The target is an MGMT family protein from Pseudomonas sp.

Target sequence: MTEHPTACDDPPHPSPAEIRRTALYLTLHQVPQGKVVSYGELAAMAGLGRAARWVGRLLSQLPHDTTLPWHRVLGAGGRISLPAGTASGDEQRARLRAEGVTVSNNRVDIRRHGWRPIEHSG

Starting minibinder: QSLEEIAEEIEDRLSPVYQEISKENPNGARIWFIFDGEEEEDPELPLPPNSLSIFLKFKNGSLGELLVPLENISEGKIEEYRQKFIELLEKYKQ

Predicted complex (target, then binder):
């Protein structure tokens, strides 16, 4: 929102879907290098409940040149969702390893690398 | 049976179909297992064209989705892969 309210034209309000996408993108952008989250955790942190299925669909549609750190989003128990031997799956593993994250047997040790952000209320 | 054990078993069963899809989509296939156990869906985010989505409800109450965007694959080939995934996953459907 960069427009001044003195203009004759007000911009249209974002749709509920746009609001959800923006909240998720902002939250994803905050996941630090060397840390990981699950799809459901990311949704919860973004205020969307544990809508893991929606997050997975959104991430699958990101452009290939995105700067969002999608590689830091994993399945339950630290499982890497993108298969080894695919372009995106190999990229995810390479990016995680370059950040010092150990990837073994399609998993990341979430005790070591799980992100636990500071809560606003607590 | 833990969700992690189920996910490993499903990936093992899906491996031959993964290899077929990867050969046909070397630049673009993203195959997602999303096994976080949450069940709610948002109908406002539709699948991209030419995508597979197979929703799984496991006997222990856990939920999952196999999500495979298959850009540049014919509609008939997508249905062939859907049937292969359904057959391989039948014991997990509830």
């Amino acid at each position: 929102m960069t427009e001044h309210p003195t203009a004759c034209d007000d911009p249209p309000h974002p749709s509920p879907a746009e609001i959800r996408r923006t909240a998720l993108y902002l939250t994803l952008h905050q996941v630090p290098q060397g840390k990981v989250v699950s799809y459901g955790e990311l949704a919860a942190m973004a205020g969307l409940g544990r809508a893991a299925r929606w997050v997975g669909r959104l991430l699958s549609q990101l452009p290939h040149d995105t700067t969002l750190p999608w590689h830091r989003v994993l399945g339950a128990g630290g499982r890497i969702s993108l298969p080894a031997g695919t372009a995106s799956g190999d990229e995810q593993r390479a990016r995680l390893r370059a950040e010092g994250v150990t990837v073994s047997n399609n998993r990341v040790d979430i005790r070591r690398h799980g992100w636990r952000p500071i809560e606003h209320s607590g | 049976q833990s969700l992690e054990e189920i996910a490993e078993e499903i990936e093992d069963r899906l491996s031959p179909v993964y290899q077929e899809i990867s050969k046909e989509n070397p630049n673009g296939a993203r195959i997602w297992f999303i096994f976080d156990g949450e069940e709610e869906e948002d109908p406002e985010l539709p699948l991209p064209p030419n995508s597979l989505s197979i929703f799984l409800k496991f006997k222990n109450g856990s939920l999952g989705e196999l999500l495979v965007p298959l850009e540049n694959i014919s509609e008939g080939k997508i249905e062939e892969y859907r049937q292969k995934f359904i057959e391989l996953l039948e014991k997990y459907k509830q």

All structures and effects described here are computed, and none has been confirmed by experiment.

The first mutant is Phe35→Leu + Glu44→Ala + Phe55→Tyr + Glu65→Asn. Binder Phe55 and Glu65 lie against target Arg53, with Glu65 salt-bridging both it and target Arg57, while the other two make little contact. The combination ranks worse than the starting design and cannot be placed reliably on the target. Losing the acid between those arginines is one possible cause.

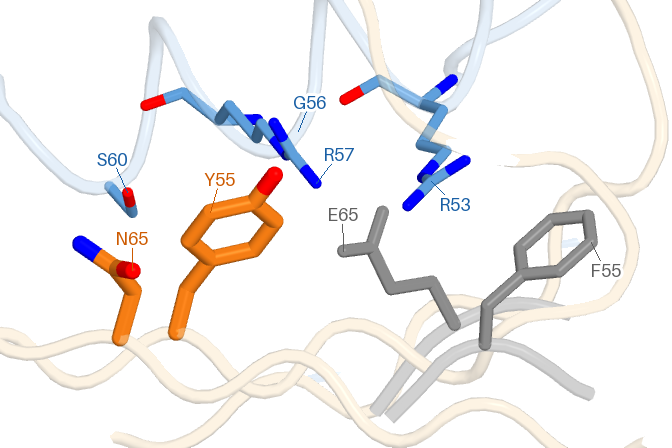
Phe55→Tyr and Glu65→Asn overlaid on the earlier pose near target Arg53 and Arg57, with old side chains gray, new ones orange and target residues blue. Each close-up shows one of several predicted models, with close polar atoms joined by dashes; the text follows the consensus of the predictions, so the two can differ.

Next comes Asp36→Glu + Asp42→Lys, both in a binder loop. Asp36 salt-bridges target Arg50 and hydrogen-bonds to the target's Gly40 backbone, while Asp42 grazes target Trp54. The pair is predicted to be harmful. No dependable binding mode emerges, perhaps because lysine is unwelcome on this arginine-rich surface.

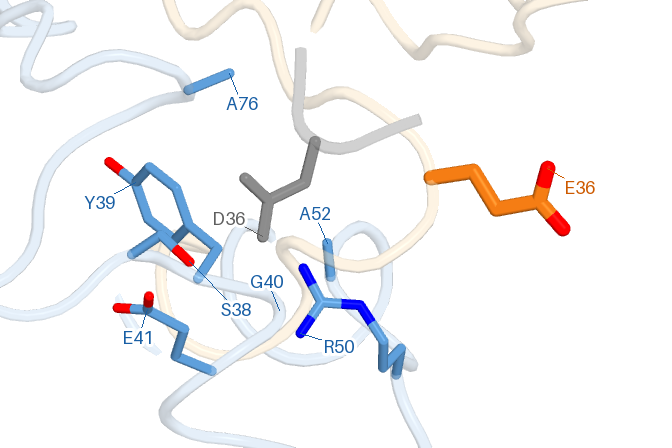
Asp36→Glu overlaid on the earlier pose near target Gly40, Arg50 and Ala52.

In Arg30→Tyr + Glu40→Arg + Glu44→Ser + Pro46→Gln, the main contacts at stake are hydrogen bonds from binder Arg30 to the backbone of target Leu59 and Leu62, and from the Pro46 backbone to target Gln61. This mutant ranks worse, and its placement is uncertain. Tyrosine probably cannot copy arginine's bonding, though the loop also loses negative charge.

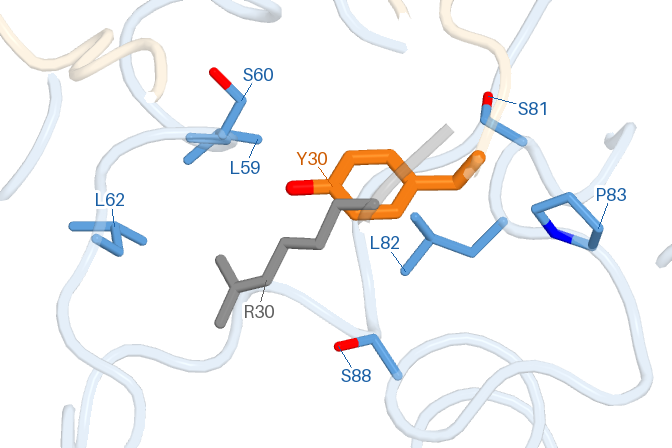
Arg30→Tyr overlaid on the earlier pose near target Leu59, Leu62 and Leu82.

Lys57→Arg changes a residue on the binder's second strand that has no consistent target contact. The modelled interaction gets much stronger, making this the best design so far. The pose shifts, and the new arginine hydrogen-bonds to the backbone of target Ser60, Gln61 and Leu62. Its guanidinium group can likely serve several carbonyls at this helix end better than lysine's amine can. Binder Phe33 also gains a backbone-to-backbone bond with target Ser81.

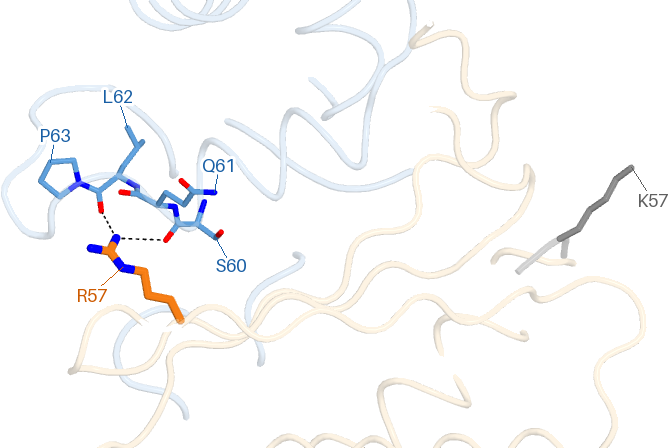
Lys57→Arg beside target Ser60, Gln61 and Leu62, with the old binder overlaid on the new pose.

The next mutant is Glu4→Phe + Glu11→Ala + Glu39→Arg + Ser53→Asn. On the binder's first helix, Glu4 pairs with target Arg107 and Glu11 with target Arg79. Binder Glu39 brushes target Arg50, and Ser53 touches target Arg53. The set is computed to be unfavorable. Both helix salt bridges vanish, as does one from binder Glu38 to target Arg50, suggesting poorer charge matching.

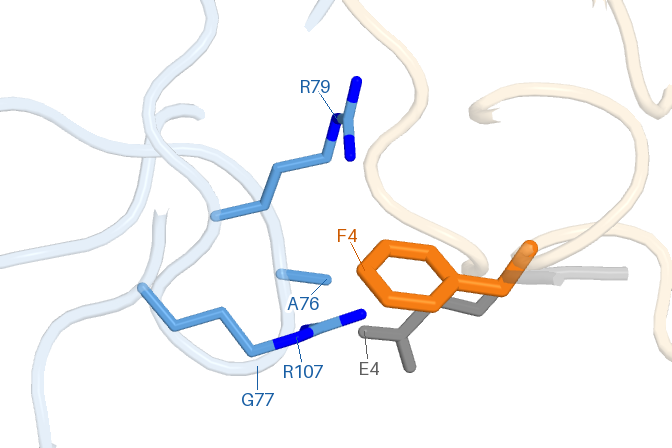
Glu4→Phe near target Ala76, Arg79 and Arg107.

Glu11→Ala alone removes the acid paired with target Arg79. It is expected to reduce affinity. Alanine hardly reaches the arginine, so that salt bridge appears to matter in its own right.

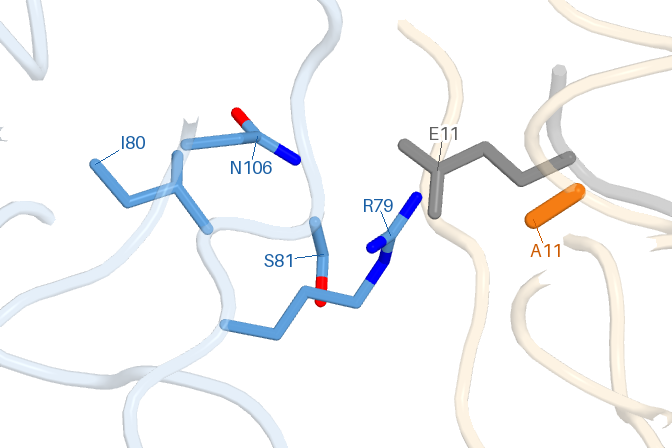
Glu11→Ala near target Arg79 and Ser81.

Gly28→Val + Trp32→Arg alters a loop glycine with no regular target contact and a first-strand tryptophan resting on target Ser60 and Leu82. The pair ranks better and is carried forward. Binder Arg32 hydrogen-bonds to target Tyr39 and Ser60 while lying along target Leu59 and Leu82. A long side chain with a polar tip plausibly suits this mixed patch, although Val28, still without contacts, could contribute indirectly.

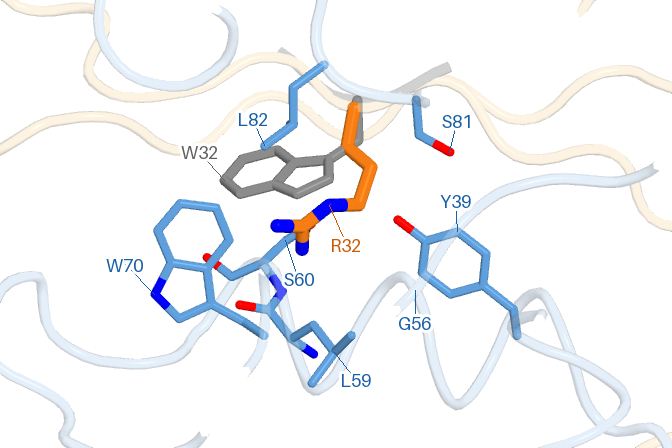
Trp32→Arg among target Tyr39, Leu59, Ser60 and Leu82.

Then comes Phe33→Lys + Asp36→Glu + Pro46→Gly + Pro48→Leu. Binder Phe33 bonds through its backbone to target Ser81 and leans on target Pro83, Asp36 pairs with target Arg50, and neither proline now holds a contact. The modelled interaction gets much weaker, with no trustworthy pose. Losing the aromatic ring or loosening the loop could each be responsible.

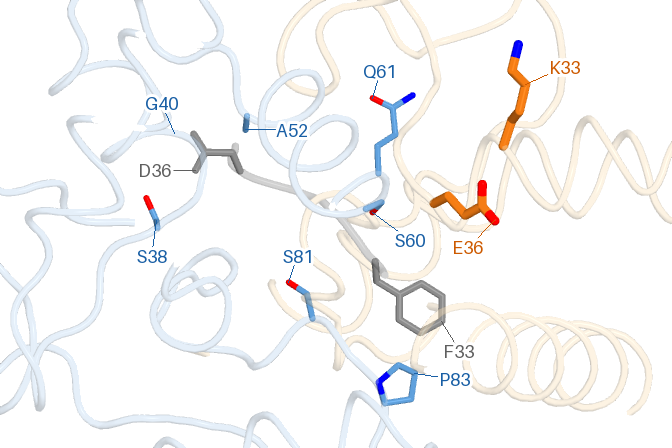
Asp36→Glu and Phe33→Lys overlaid on the earlier pose near target Ala52, Ser81 and Pro83.

Leu45→Ala trims a loop side chain that touches target Arg53, Trp54 and Arg57. It is predicted to be harmless but brings no gain, so leucine stays. Alanine loses those contacts, which seem dispensable or are offset by small adjustments nearby.

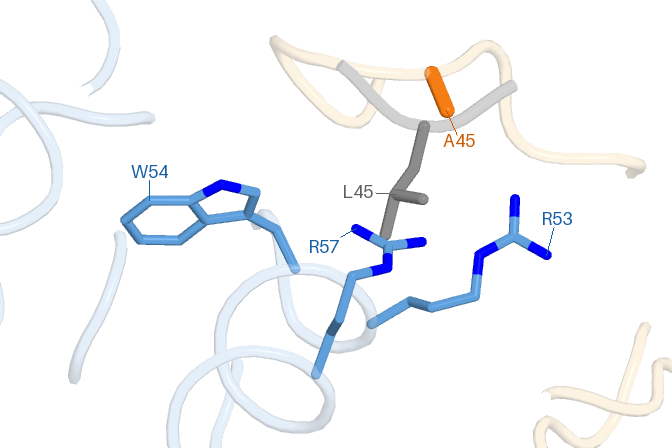
Leu45→Ala near target Arg53, Trp54 and Arg57.

In Glu11→Ala + Asp12→Glu + Glu40→Asp + Arg57→His, the first two binder residues salt-bridge target Arg79, Glu40 touches target Arg50, and Arg57 holds the target backbone from Ser60 to Leu62. The result ranks worse. Binder Asp40 gains a salt bridge to target Arg53, but both replaced helix residues let go of Arg79, and histidine keeps only the backbone bond to target Ser60. Those losses apparently outweigh the gain.

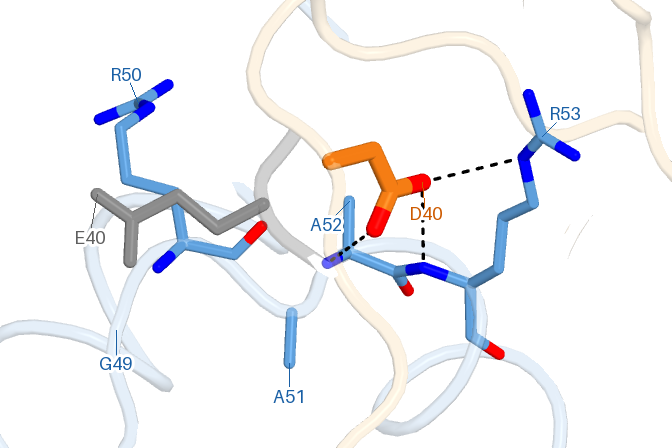
Glu40→Asp near target Arg50, Ala52 and Arg53.

Ile31→Tyr enlarges a first-strand residue lying against target Pro83. The modelled interaction is essentially unchanged, and isoleucine is retained. Tyrosine also reaches target Thr86, so there seems to be room here but little reward for filling it.

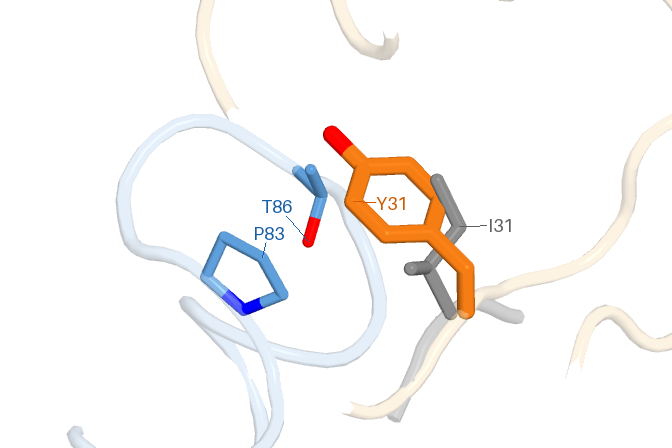
Ile31→Tyr beside target Pro83 and Thr86.

Asp42→Met replaces a loop acid that contacts target Ala51 and Trp54. This is computed to be highly unfavorable, and the binder no longer has a well-defined position. The old contacts alone don't explain so large an effect. Aspartate may shape the loop or complement the surrounding positive charge, which would also fit the earlier lysine mutant.

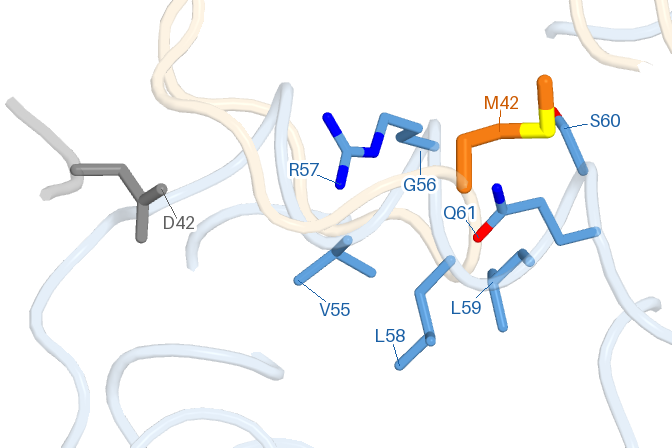
Asp42→Met overlaid on the earlier pose near target Gly56, Arg57 and Ser60.

Glu8→Gly + Arg32→Gln + Glu38→Lys + Leu67→Arg follows. Binder Glu8 and Glu38 pair with target Arg107 and Arg50 respectively, Arg32 bonds to target Tyr39 and Ser60, and Leu67 skims target Arg53. Together they are expected to reduce affinity. Glutamine preserves the hydrogen bonds, but both salt bridges go and the new Arg67 sits close to target Arg53, so electrostatics is a likely culprit.

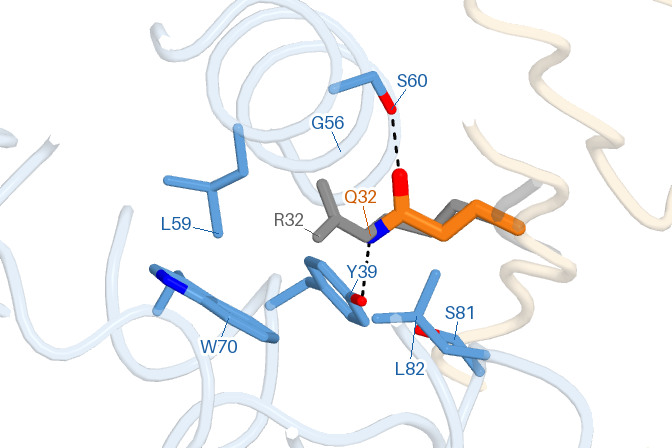
Arg32→Gln among target Tyr39, Ser60, Ser81 and Leu82.

The next mutant is Asp12→Glu + Arg30→Asp + Glu44→Val + Phe55→Ser. Binder Asp12 and Glu44 pair with target Arg79 and Arg20 respectively, Arg30 bonds to the target's Leu62 backbone, and Phe55 covers target Gly56, Arg57 and Ser60. It ranks far worse, and no credible complex is predicted. With polar and nonpolar contacts disturbed at once, no single replacement can be blamed.

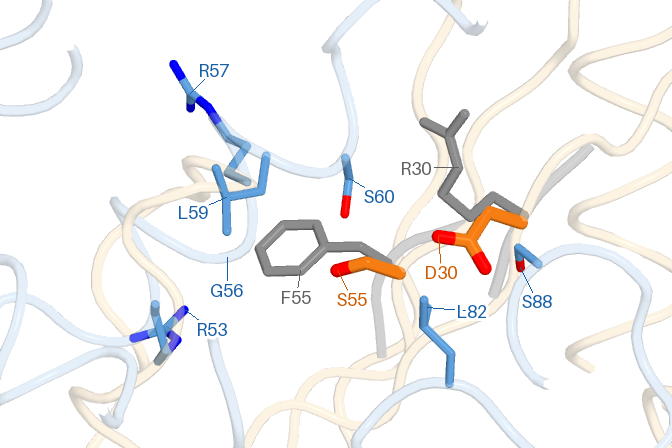
Arg30→Asp and Phe55→Ser overlaid on the earlier pose near target Gly56, Arg57, Ser60 and Leu82.

In Ser15→Thr + Asp36→Glu + Leu67→Asn + Lys77→Phe, binder Ser15 touches target Pro83, Asp36 pairs with target Arg50, Leu67 just reaches target Arg53, and Lys77 has no lasting contact. The set is predicted to be helpful and becomes the best design so far. The replaced positions keep much the same contacts, while binder Gln19 gains a bond to the target's Gly85 backbone, so the cause is unclear. Glu36 also appeared in two poorer mutants and is evidently tolerated in this company.

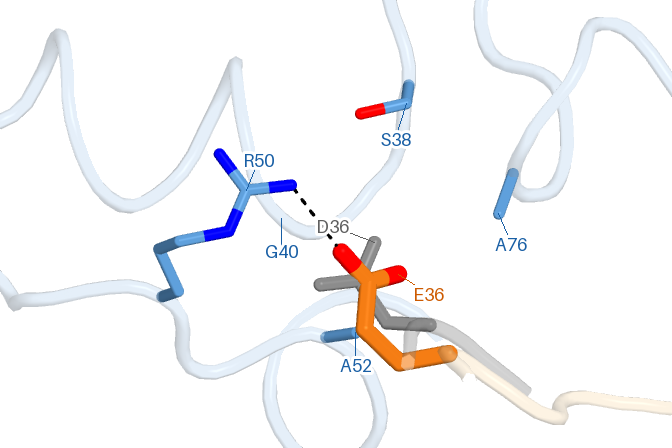
Asp36→Glu near target Gly40, Arg50 and Ala52.

Pro43→Tyr changes a loop residue nestled against target Arg20 and Trp54. It ranks about the same and is not kept. Tyrosine preserves those contacts and bonds to the target's Leu48 backbone, but neighboring binder residues lose some of theirs, which may cancel the benefit.

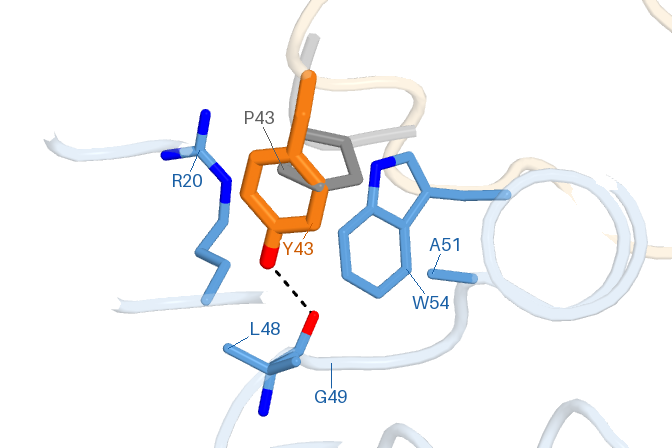
Pro43→Tyr near target Arg20, Leu48 and Trp54.

The best design overall carries Ser15→Thr + Gly28→Val + Trp32→Arg + Asp36→Glu + Lys57→Arg + Leu67→Asn + Lys77→Phe. It ranks far better than the start, and its interface is predicted with confidence.

Final sequence: QSLEEIAEEIEDRLTPVYQEISKENPNVARIRFIFEGEEEEDPELPLPPNSLSIFLRFKNGSLGELNVPLENISEGFIEEYRQKFIELLEKYKQ

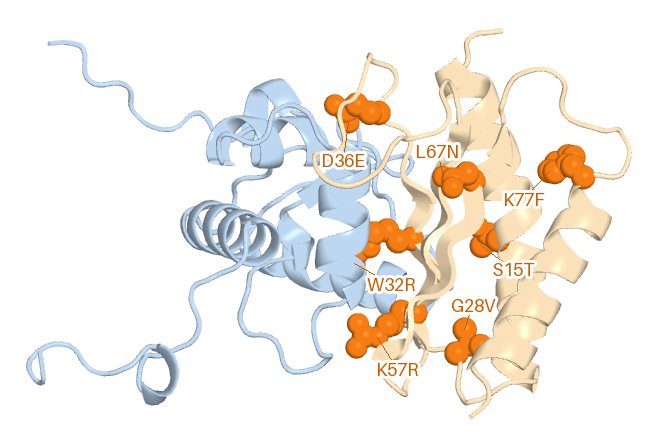
The final complex, with the target pale blue, the binder pale orange and side chains that differ from the start as orange spheres.

For this target, the predictions favor acids facing its arginines. Binder positions 4, 8, 11 and 12 address target Arg79 and Arg107, while 36, 42, 44 and 65 address target Arg50, Arg57 and Arg20. Glu11 and Asp42 have the most direct support, since each was replaced alone.

They also favor arginine where the target offers hydrogen-bond acceptors: most clearly at binder position 57, for the backbone around target Ser60 to Leu62, and probably at 32, for target Tyr39 and Ser60. Binder Arg30, Phe33 and Phe55 look worth keeping, though they were only changed in groups. Phe33 sits against target Pro83 with its backbone paired to target Ser81, and Phe55 covers the helix around target Gly56.

Extra bulk at binder positions 31 and 43 brings no predicted gain, and the leucine at 45 appears optional. The predictions argue against stripping acids from the first helix or position 42, and against placing positive charge beside the target's arginines.